Interface mutants of a minibinder against UPF0311 protein BJP65_03120

The binder covered a mixed surface on the bacterial UPF0311 protein BJP65_03120: a set of strands bearing leucine, serine, threonine and arginine, a proline-containing loop, and a helical patch presenting glutamine and alanines.

Target sequence: MRDPGLELLFEATGDLSAAVTIGSTPNGLERVIPIPPGGPFEGPHIRGKMVGGYDWQLTRPDGVTVIDALYLLETDDGVHLRCRNRGLRHGDPAVMQRLAAGEEVDADEYYFRCVPEFSAPAGRYGWMNDNIFVSTGARFSQSIKVRFYRLT

Starting 66-residue minibinder: MDMELVSKFSPEKVDQVIKIVKESKKEGMNKEDAVFNTKAIMYGTDDLDDPDFLDLVEDIAEYVNQ

The two are predicted to dock like this:
Amino acid sequence: MRDPGLELLFEATGDLSAAVTIGSTPNGLERVIPIPPGGPFEGPHIRGKMVGGYDWQLTRPDGVTVIDALYLLETDDGVHLRCRNRGLRHGDPAVMQRLAAGEEVDADEYYFRCVPEFSAPAGRYGWMNDNIFVSTGARFSQSIKVRFYRLT
Amino acid sequence: MDMELVSKFSPEKVDQVIKIVKESKKEGMNKEDAVFNTKAIMYGTDDLDDPDFLDLVEDIAEYVNQ
């Protein structure tokens, strides 16, 4: 059995400016980021735009951010896909303090990894139902960038 | 801000906490949420073992919310 590989699926950028804080709940500090329509996603085999969604983020007392996002995507040829992207963001406290203070921090200095799941109708994009994917992200003050890969 | 408390810490540390709390306020956090968020970000550091530092975070969060 060979070691797994990664093939680029697509890259997307998200706008964080509309983030809403729910506040402290029994789970931790909760925020939600509405995803506006129109944000492009582009890759070698699939491309289109975000229709919308929400990124629910939970800050645990130990500083880990738990990400649970649900997107509706539309391909350039009009096919709708569901994506649920769950993952973690954390790092060295000194690095995470700089990020939290609004400084620019290189994404290679911290951990931001997710496991997205897709639902696609039968046909051209049905292969997305039969694959496992991973993603890596970069958080900026007012945006995020996420690169998605198929686990080969 | 309580300047006697502030004087116990380096200007750089005080400034960093102020920046974190200000960013938290921009995201819609109230005082209590900003304190929670600051402590979470600093988890595992020696600062969280210092009662004066915990008081500093509270004081800065109060000040920023004025």

All structures and outcomes here were computed, and none was tested experimentally. Each mutant was made from the current lead, initially the starting design, and compared with it.

Binding with Lys19Arg was predicted to hold. In the binder's second helix, Lys19 rested against target Ala101. Arginine kept that contact and added a salt bridge to target Glu103, but the extra charge pair brought no clear benefit, so lysine stayed.

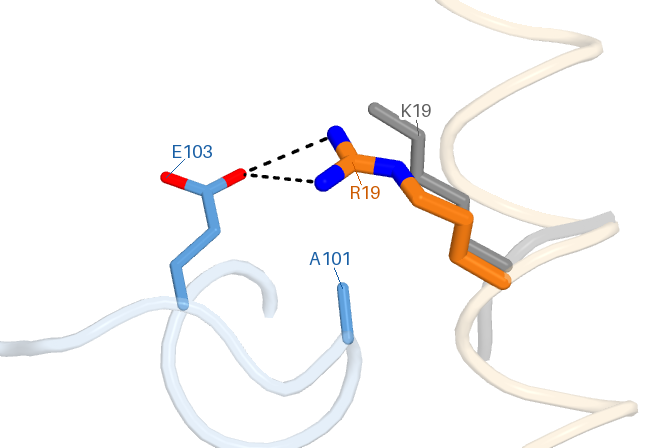
Lys19Arg beside target Ala101 and Glu103, with the old side chain in gray, the new one in orange and target residues in blue. Dashes in these pictures mark polar contacts in a single prediction; only those that persist from model to model count as bonds in the text.

Gln16His: a worse binder, as modelled. Gln16, also in helix 2, only grazed target Gln97, Arg98, Ala101 and Glu103. With histidine the binder could not be placed reliably, leaving no contacts to explain the loss, and the mutation was dropped.

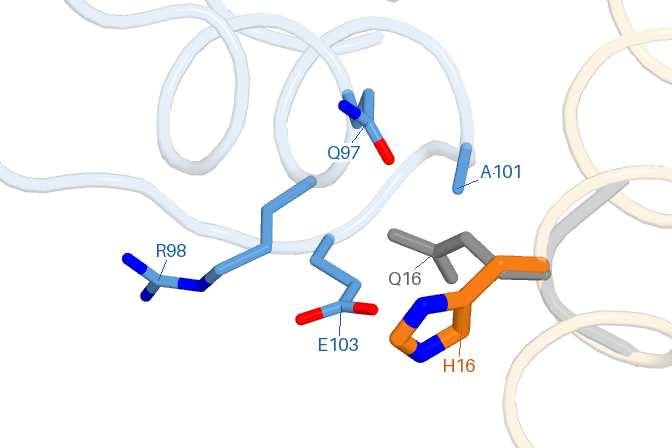
Gln16His near target Gln97, Arg98, Ala101 and Glu103.

Thr45Val left the binder weaker in the prediction. Thr45, in the loop after helix 3, lay against target Pro93, whereas the mutant had no dependable pose. Valine is close to threonine in shape, so the missing hydroxyl may have mattered. Threonine was retained.

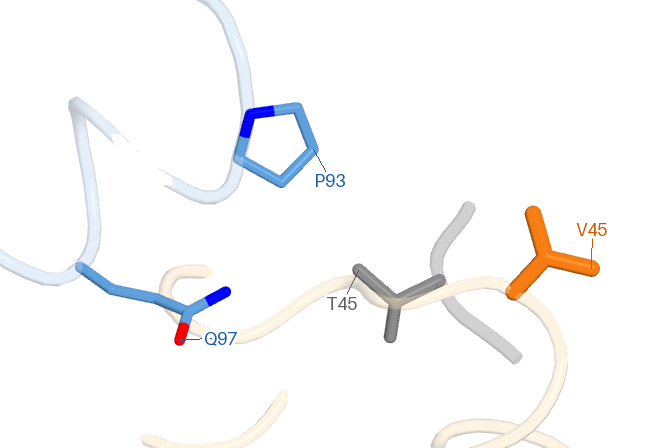
Thr45Val with target Pro93 and Gln97.

Computed binding with Lys19Thr worsened. Lysine had reached target Ala101, but with threonine the docking became uncertain. Since arginine was tolerated, the position may prefer a long, helix-friendly or positive side chain to a short, branched one. The current lead stood.

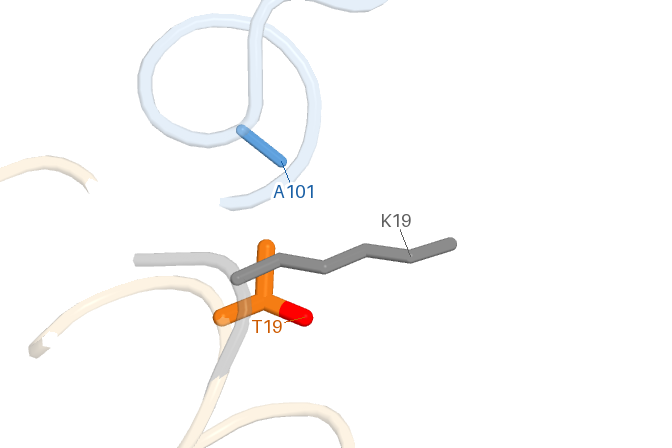
Lys19Thr opposite target Ala101.

Gln16Ile: a better predicted binder, which became the current lead. Glutamine's glancing contacts gave way to packing against target Gln97, plausibly because a compact nonpolar group fitted along that residue's methylenes. Elsewhere, binder Glu27 picked up target Ala19 and lost its salt bridge to target Arg139.

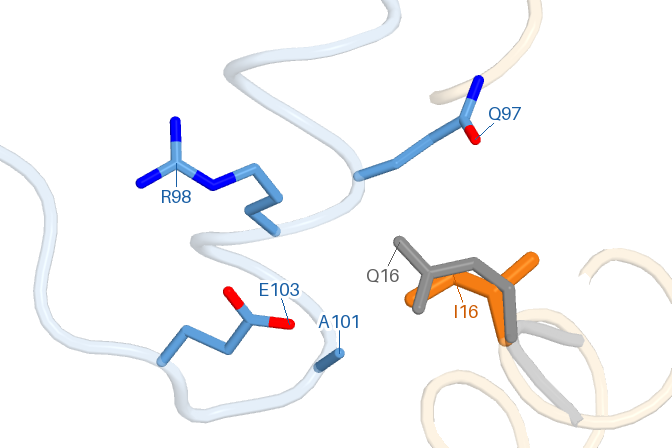
Gln16Ile among target Gln97, Arg98, Ala101 and Glu103.

Met42His left the binder about equally good, as modelled, and was not kept. Both side chains touched target Gln97 from helix 3, suggesting that this contact did not depend on methionine. Binder Phe36 also gained a contact with target Arg60.

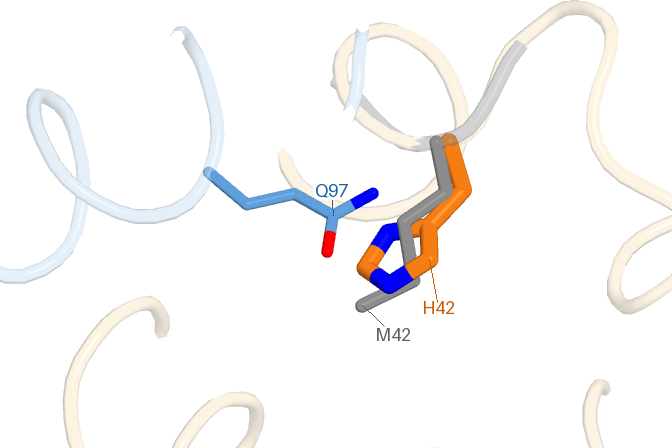
Met42His next to target Gln97.

Predicted binding with Glu27Leu/Thr45Ile worsened sharply, and the pair was rejected. Glu27, in helix 2, had touched target Ala19, made a backbone hydrogen bond to target Thr21 and formed a salt bridge with target Arg31, while Thr45 had met target Pro93. The mutant had no reliable placement. Leucine cannot pair with arginine's charge, but valine at position 45 had already been harmful, so either mutation could have contributed.

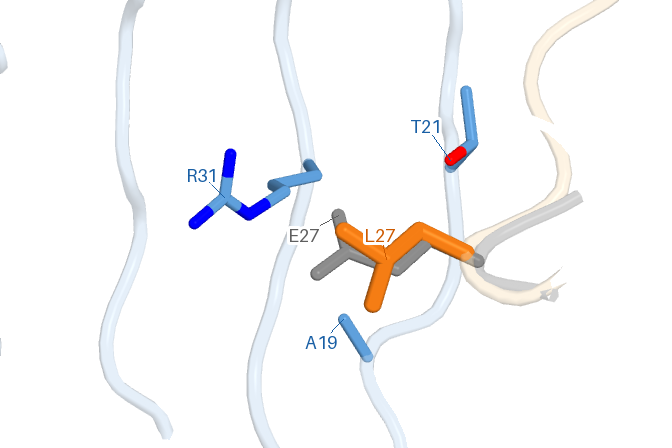
Glu27Leu with target Ala19, Thr21 and Arg31.

Ile41Ala: a better binder by computation, carried forward alongside Ile16. In helix 3, isoleucine had leaned on target Gln97 and Ala100. Alanine stayed against Gln97 and added a backbone hydrogen bond to it. Binder Phe36 gained target Thr59 and Arg60, although binder Ala40 lost target Pro61 and its backbone bond to target Gly63, and binder Glu27 left target Ala19. Removing bulk may have let the helix settle more favorably.

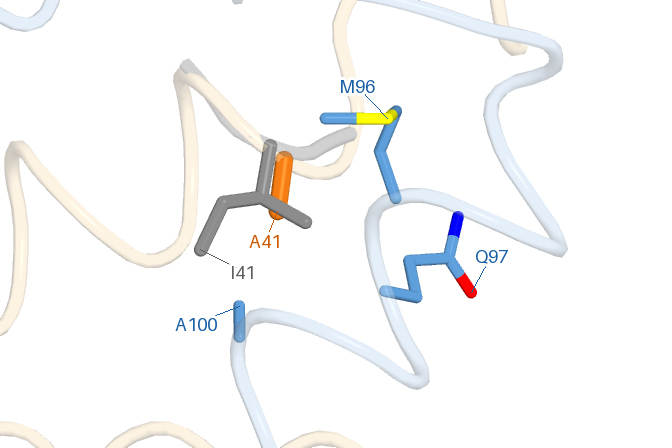
Ile41Ala facing target Met96, Gln97 and Ala100.

Glu23Asn/Asn37Ile left the binder stronger in the prediction, and both mutations entered the current lead. In helix 2, Glu23 had lain across target Ala100, Ala101 and Gly102, whereas asparagine hydrogen-bonded to the Ala100 backbone and still touched Ala101. In helix 3, isoleucine kept Asn37's contact with target Leu29 and extended to target Thr59. An amide can donate to a backbone carbonyl, and isoleucine suits a leucine neighbor, but this mutant did not separate those effects. Binder Ala40 regained target Pro61 and binder Glu27 packed against target Arg31, while binder Lys19 and Phe36 released target Ala101 and Thr59, respectively.

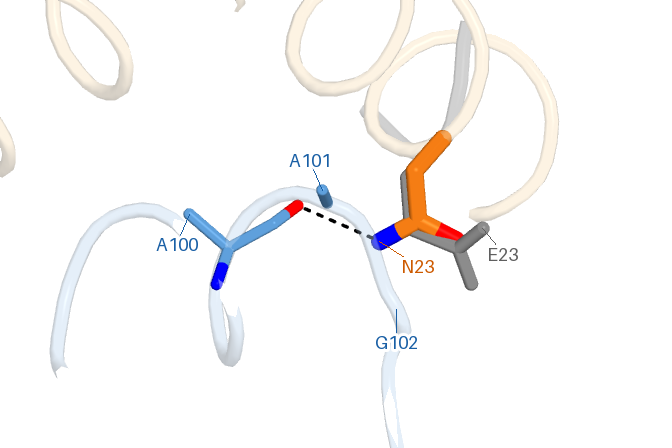
Glu23Asn beside target Ala100, Ala101 and Gly102.

Modelled binding with Phe36Ile worsened. From helix 3, the ring had spanned target Gly28, Leu29, Arg60 and Pro61. Isoleucine reached only Leu29, and binder Ala40 lost target Pro61. A broad, flat side chain apparently covered this patch better than a branched one, and phenylalanine stayed.

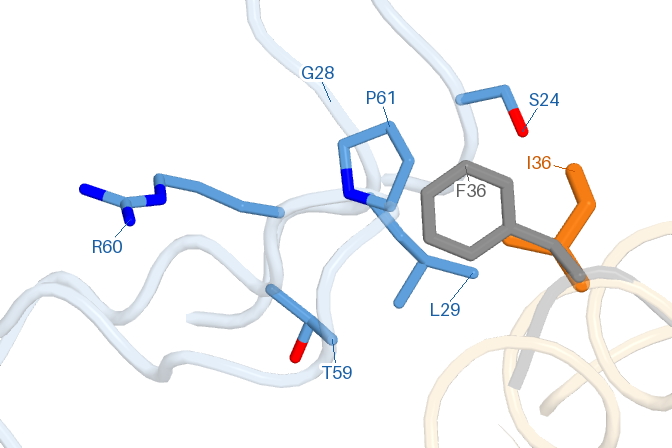
Phe36Ile over target Gly28, Leu29, Arg60 and Pro61.

Ile16Asn/Asn23Thr: a worse predicted binder, which was set aside. Position 16 traded packing against target Gln97 for a hydrogen bond to it. Threonine at 23 touched target Ala100 and Ala101, with the hydrogen bond moving from the Ala100 backbone to that of Ala101. The new polar contacts may not have repaid the cost of displacing water, though neither mutation was tested alone.

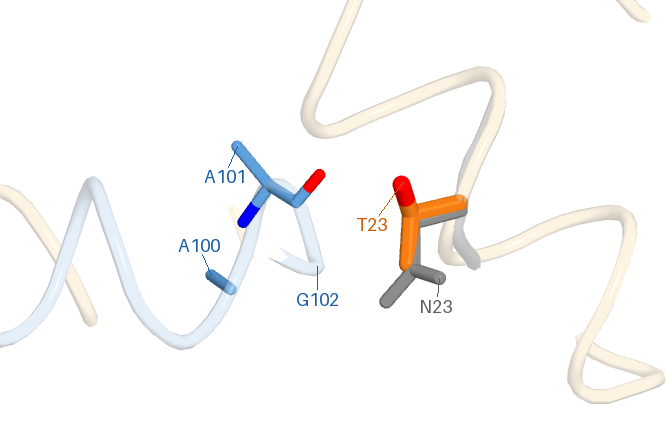
Asn23Thr near target Ala100, Ala101 and Gly102.

Phe36Asn/Thr45Trp left the binder far weaker, as computed, and was discarded. It removed the ring lying over target Leu29 and Pro61 and put a bulky indole where threonine had met target Pro93. No trustworthy pose emerged, and since both positions had already proved sensitive, the loss could not be assigned to one.

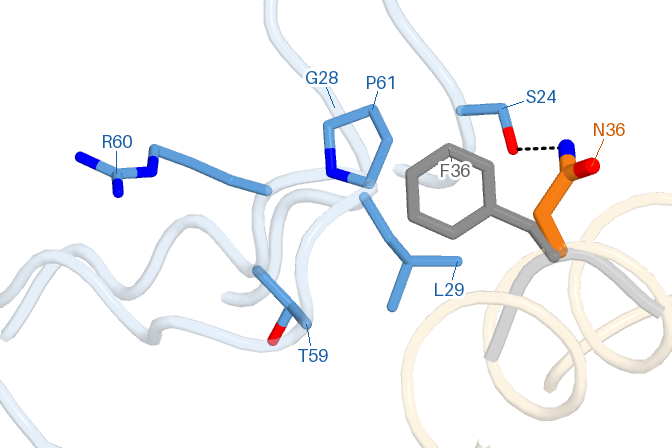
Phe36Asn with target Gly28, Leu29, Arg60 and Pro61.

Binding with Asp33Leu/Tyr43Phe was predicted to worsen greatly, so the current lead remained. Asp33, in helix 3, had touched target Gly23 and Leu29 and hydrogen-bonded to both the backbone and side chain of target Ser24. Tyr43, in the following loop, had rested on target Asp62. Both mutations removed polar groups, but the mutant's pose was too uncertain to show what replaced these contacts.

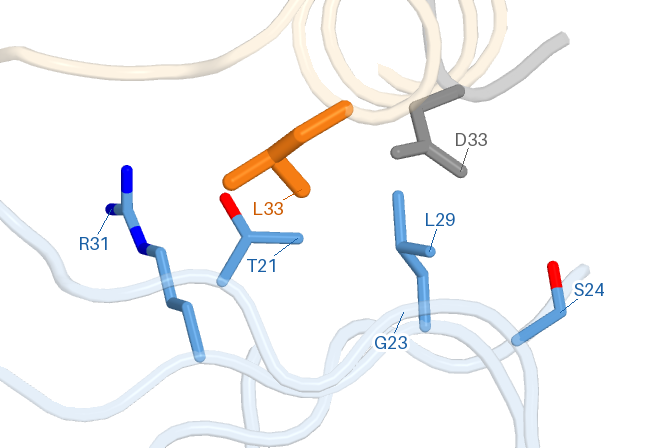
Asp33Leu among target Gly23, Ser24 and Leu29.

Asp33Ala: a far worse binder in the model, also rejected. Alanine retained only target Leu29, losing target Gly23 and the hydrogen bonds to target Ser24. Binder Glu27 lost its bond to target Thr21 and its packing against target Arg31, and binder Ala40 left target Pro61. This single mutation suggested that the carboxylate helped hold the binder in position along the strands.

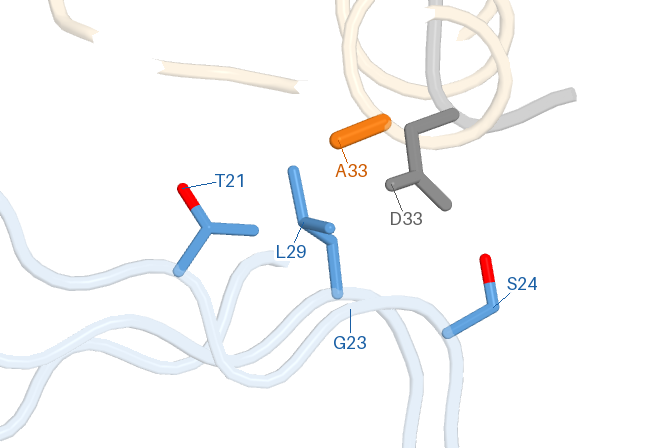
Asp33Ala beside target Thr21, Gly23, Ser24 and Leu29.

Phe36Tyr left the binder about equally good in the prediction and was not adopted. Tyrosine preserved the ring's contacts and added a hydrogen bond to the backbone of target Thr59, while binder Ala40 lost target Pro61. The shared aromatic ring seemed to matter more than the hydroxyl.

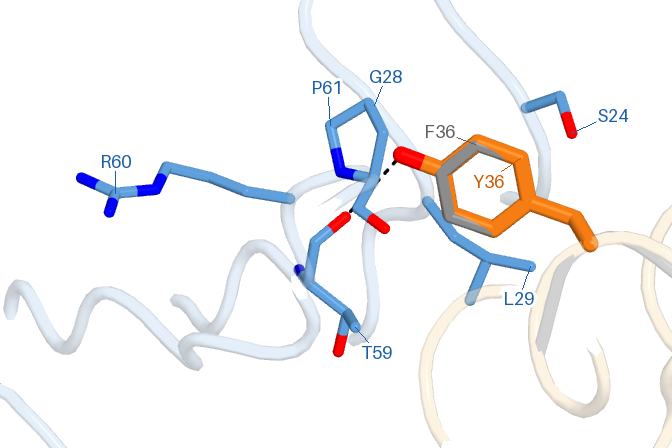
Phe36Tyr over target Gly28, Leu29, Thr59, Arg60 and Pro61.

Computed binding with Phe36Tyr/Ile37Asn worsened, and the pair was dropped. Tyrosine again bonded to the backbone of target Thr59 and now packed against that residue too. Asparagine at 37 kept target Leu29 but lost Thr59, and binder Glu27 no longer packed against target Arg31. Because tyrosine alone was neutral, the loss pointed to removal of the nonpolar Ile37.

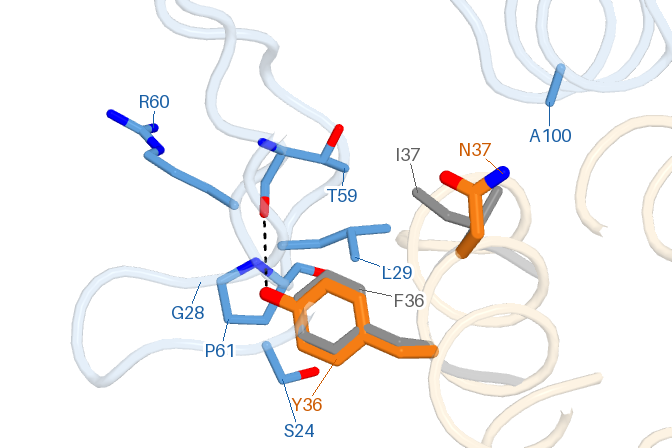
Phe36Tyr/Ile37Asn with target Leu29, Thr59, Arg60 and Pro61.

The best design overall was Gln16Ile/Glu23Asn/Asn37Ile/Ile41Ala, which had a confidently modelled interface and was predicted to bind far better than the start.

Its sequence: MDMELVSKFSPEKVDIVIKIVKNSKKEGMNKEDAVFITKAAMYGTDDLDDPDFLDLVEDIAEYVNQ

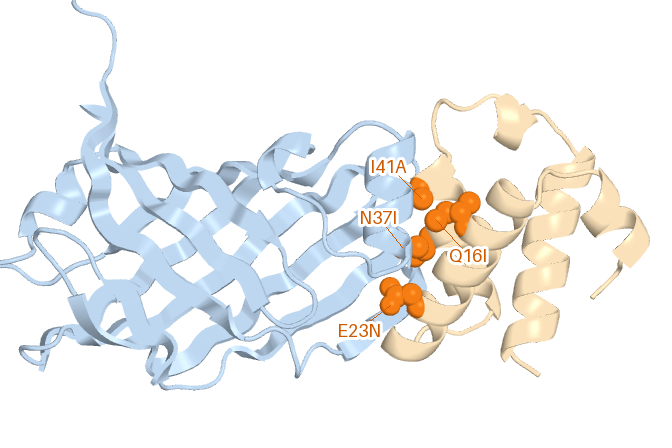
The whole final complex, with the target in pale blue, the binder in pale orange and side chains that differ from the start as orange spheres.

Against the target's strands, the predictions favored a binder with aspartate at 33 to hydrogen-bond with target Ser24, an aromatic ring at 36 spanning target Leu29 and Pro61, and isoleucine at 37 against target Leu29 and Thr59. Glutamate at 27 complemented target Arg31, although its contribution was never isolated. Against the helical patch, they favored nonpolar isoleucine at 16 and small alanine at 41 beside target Gln97, threonine at 45 by target Pro93 and, on the evidence of paired mutations only, asparagine at 23 for the backbone of target Ala100. They disfavored removing the carboxylate at 33 or the ring at 36, and placing histidine at 16, threonine at 19 or valine at 45. An added salt bridge at 19 or hydrogen bond at 36 was not enough to improve predicted binding.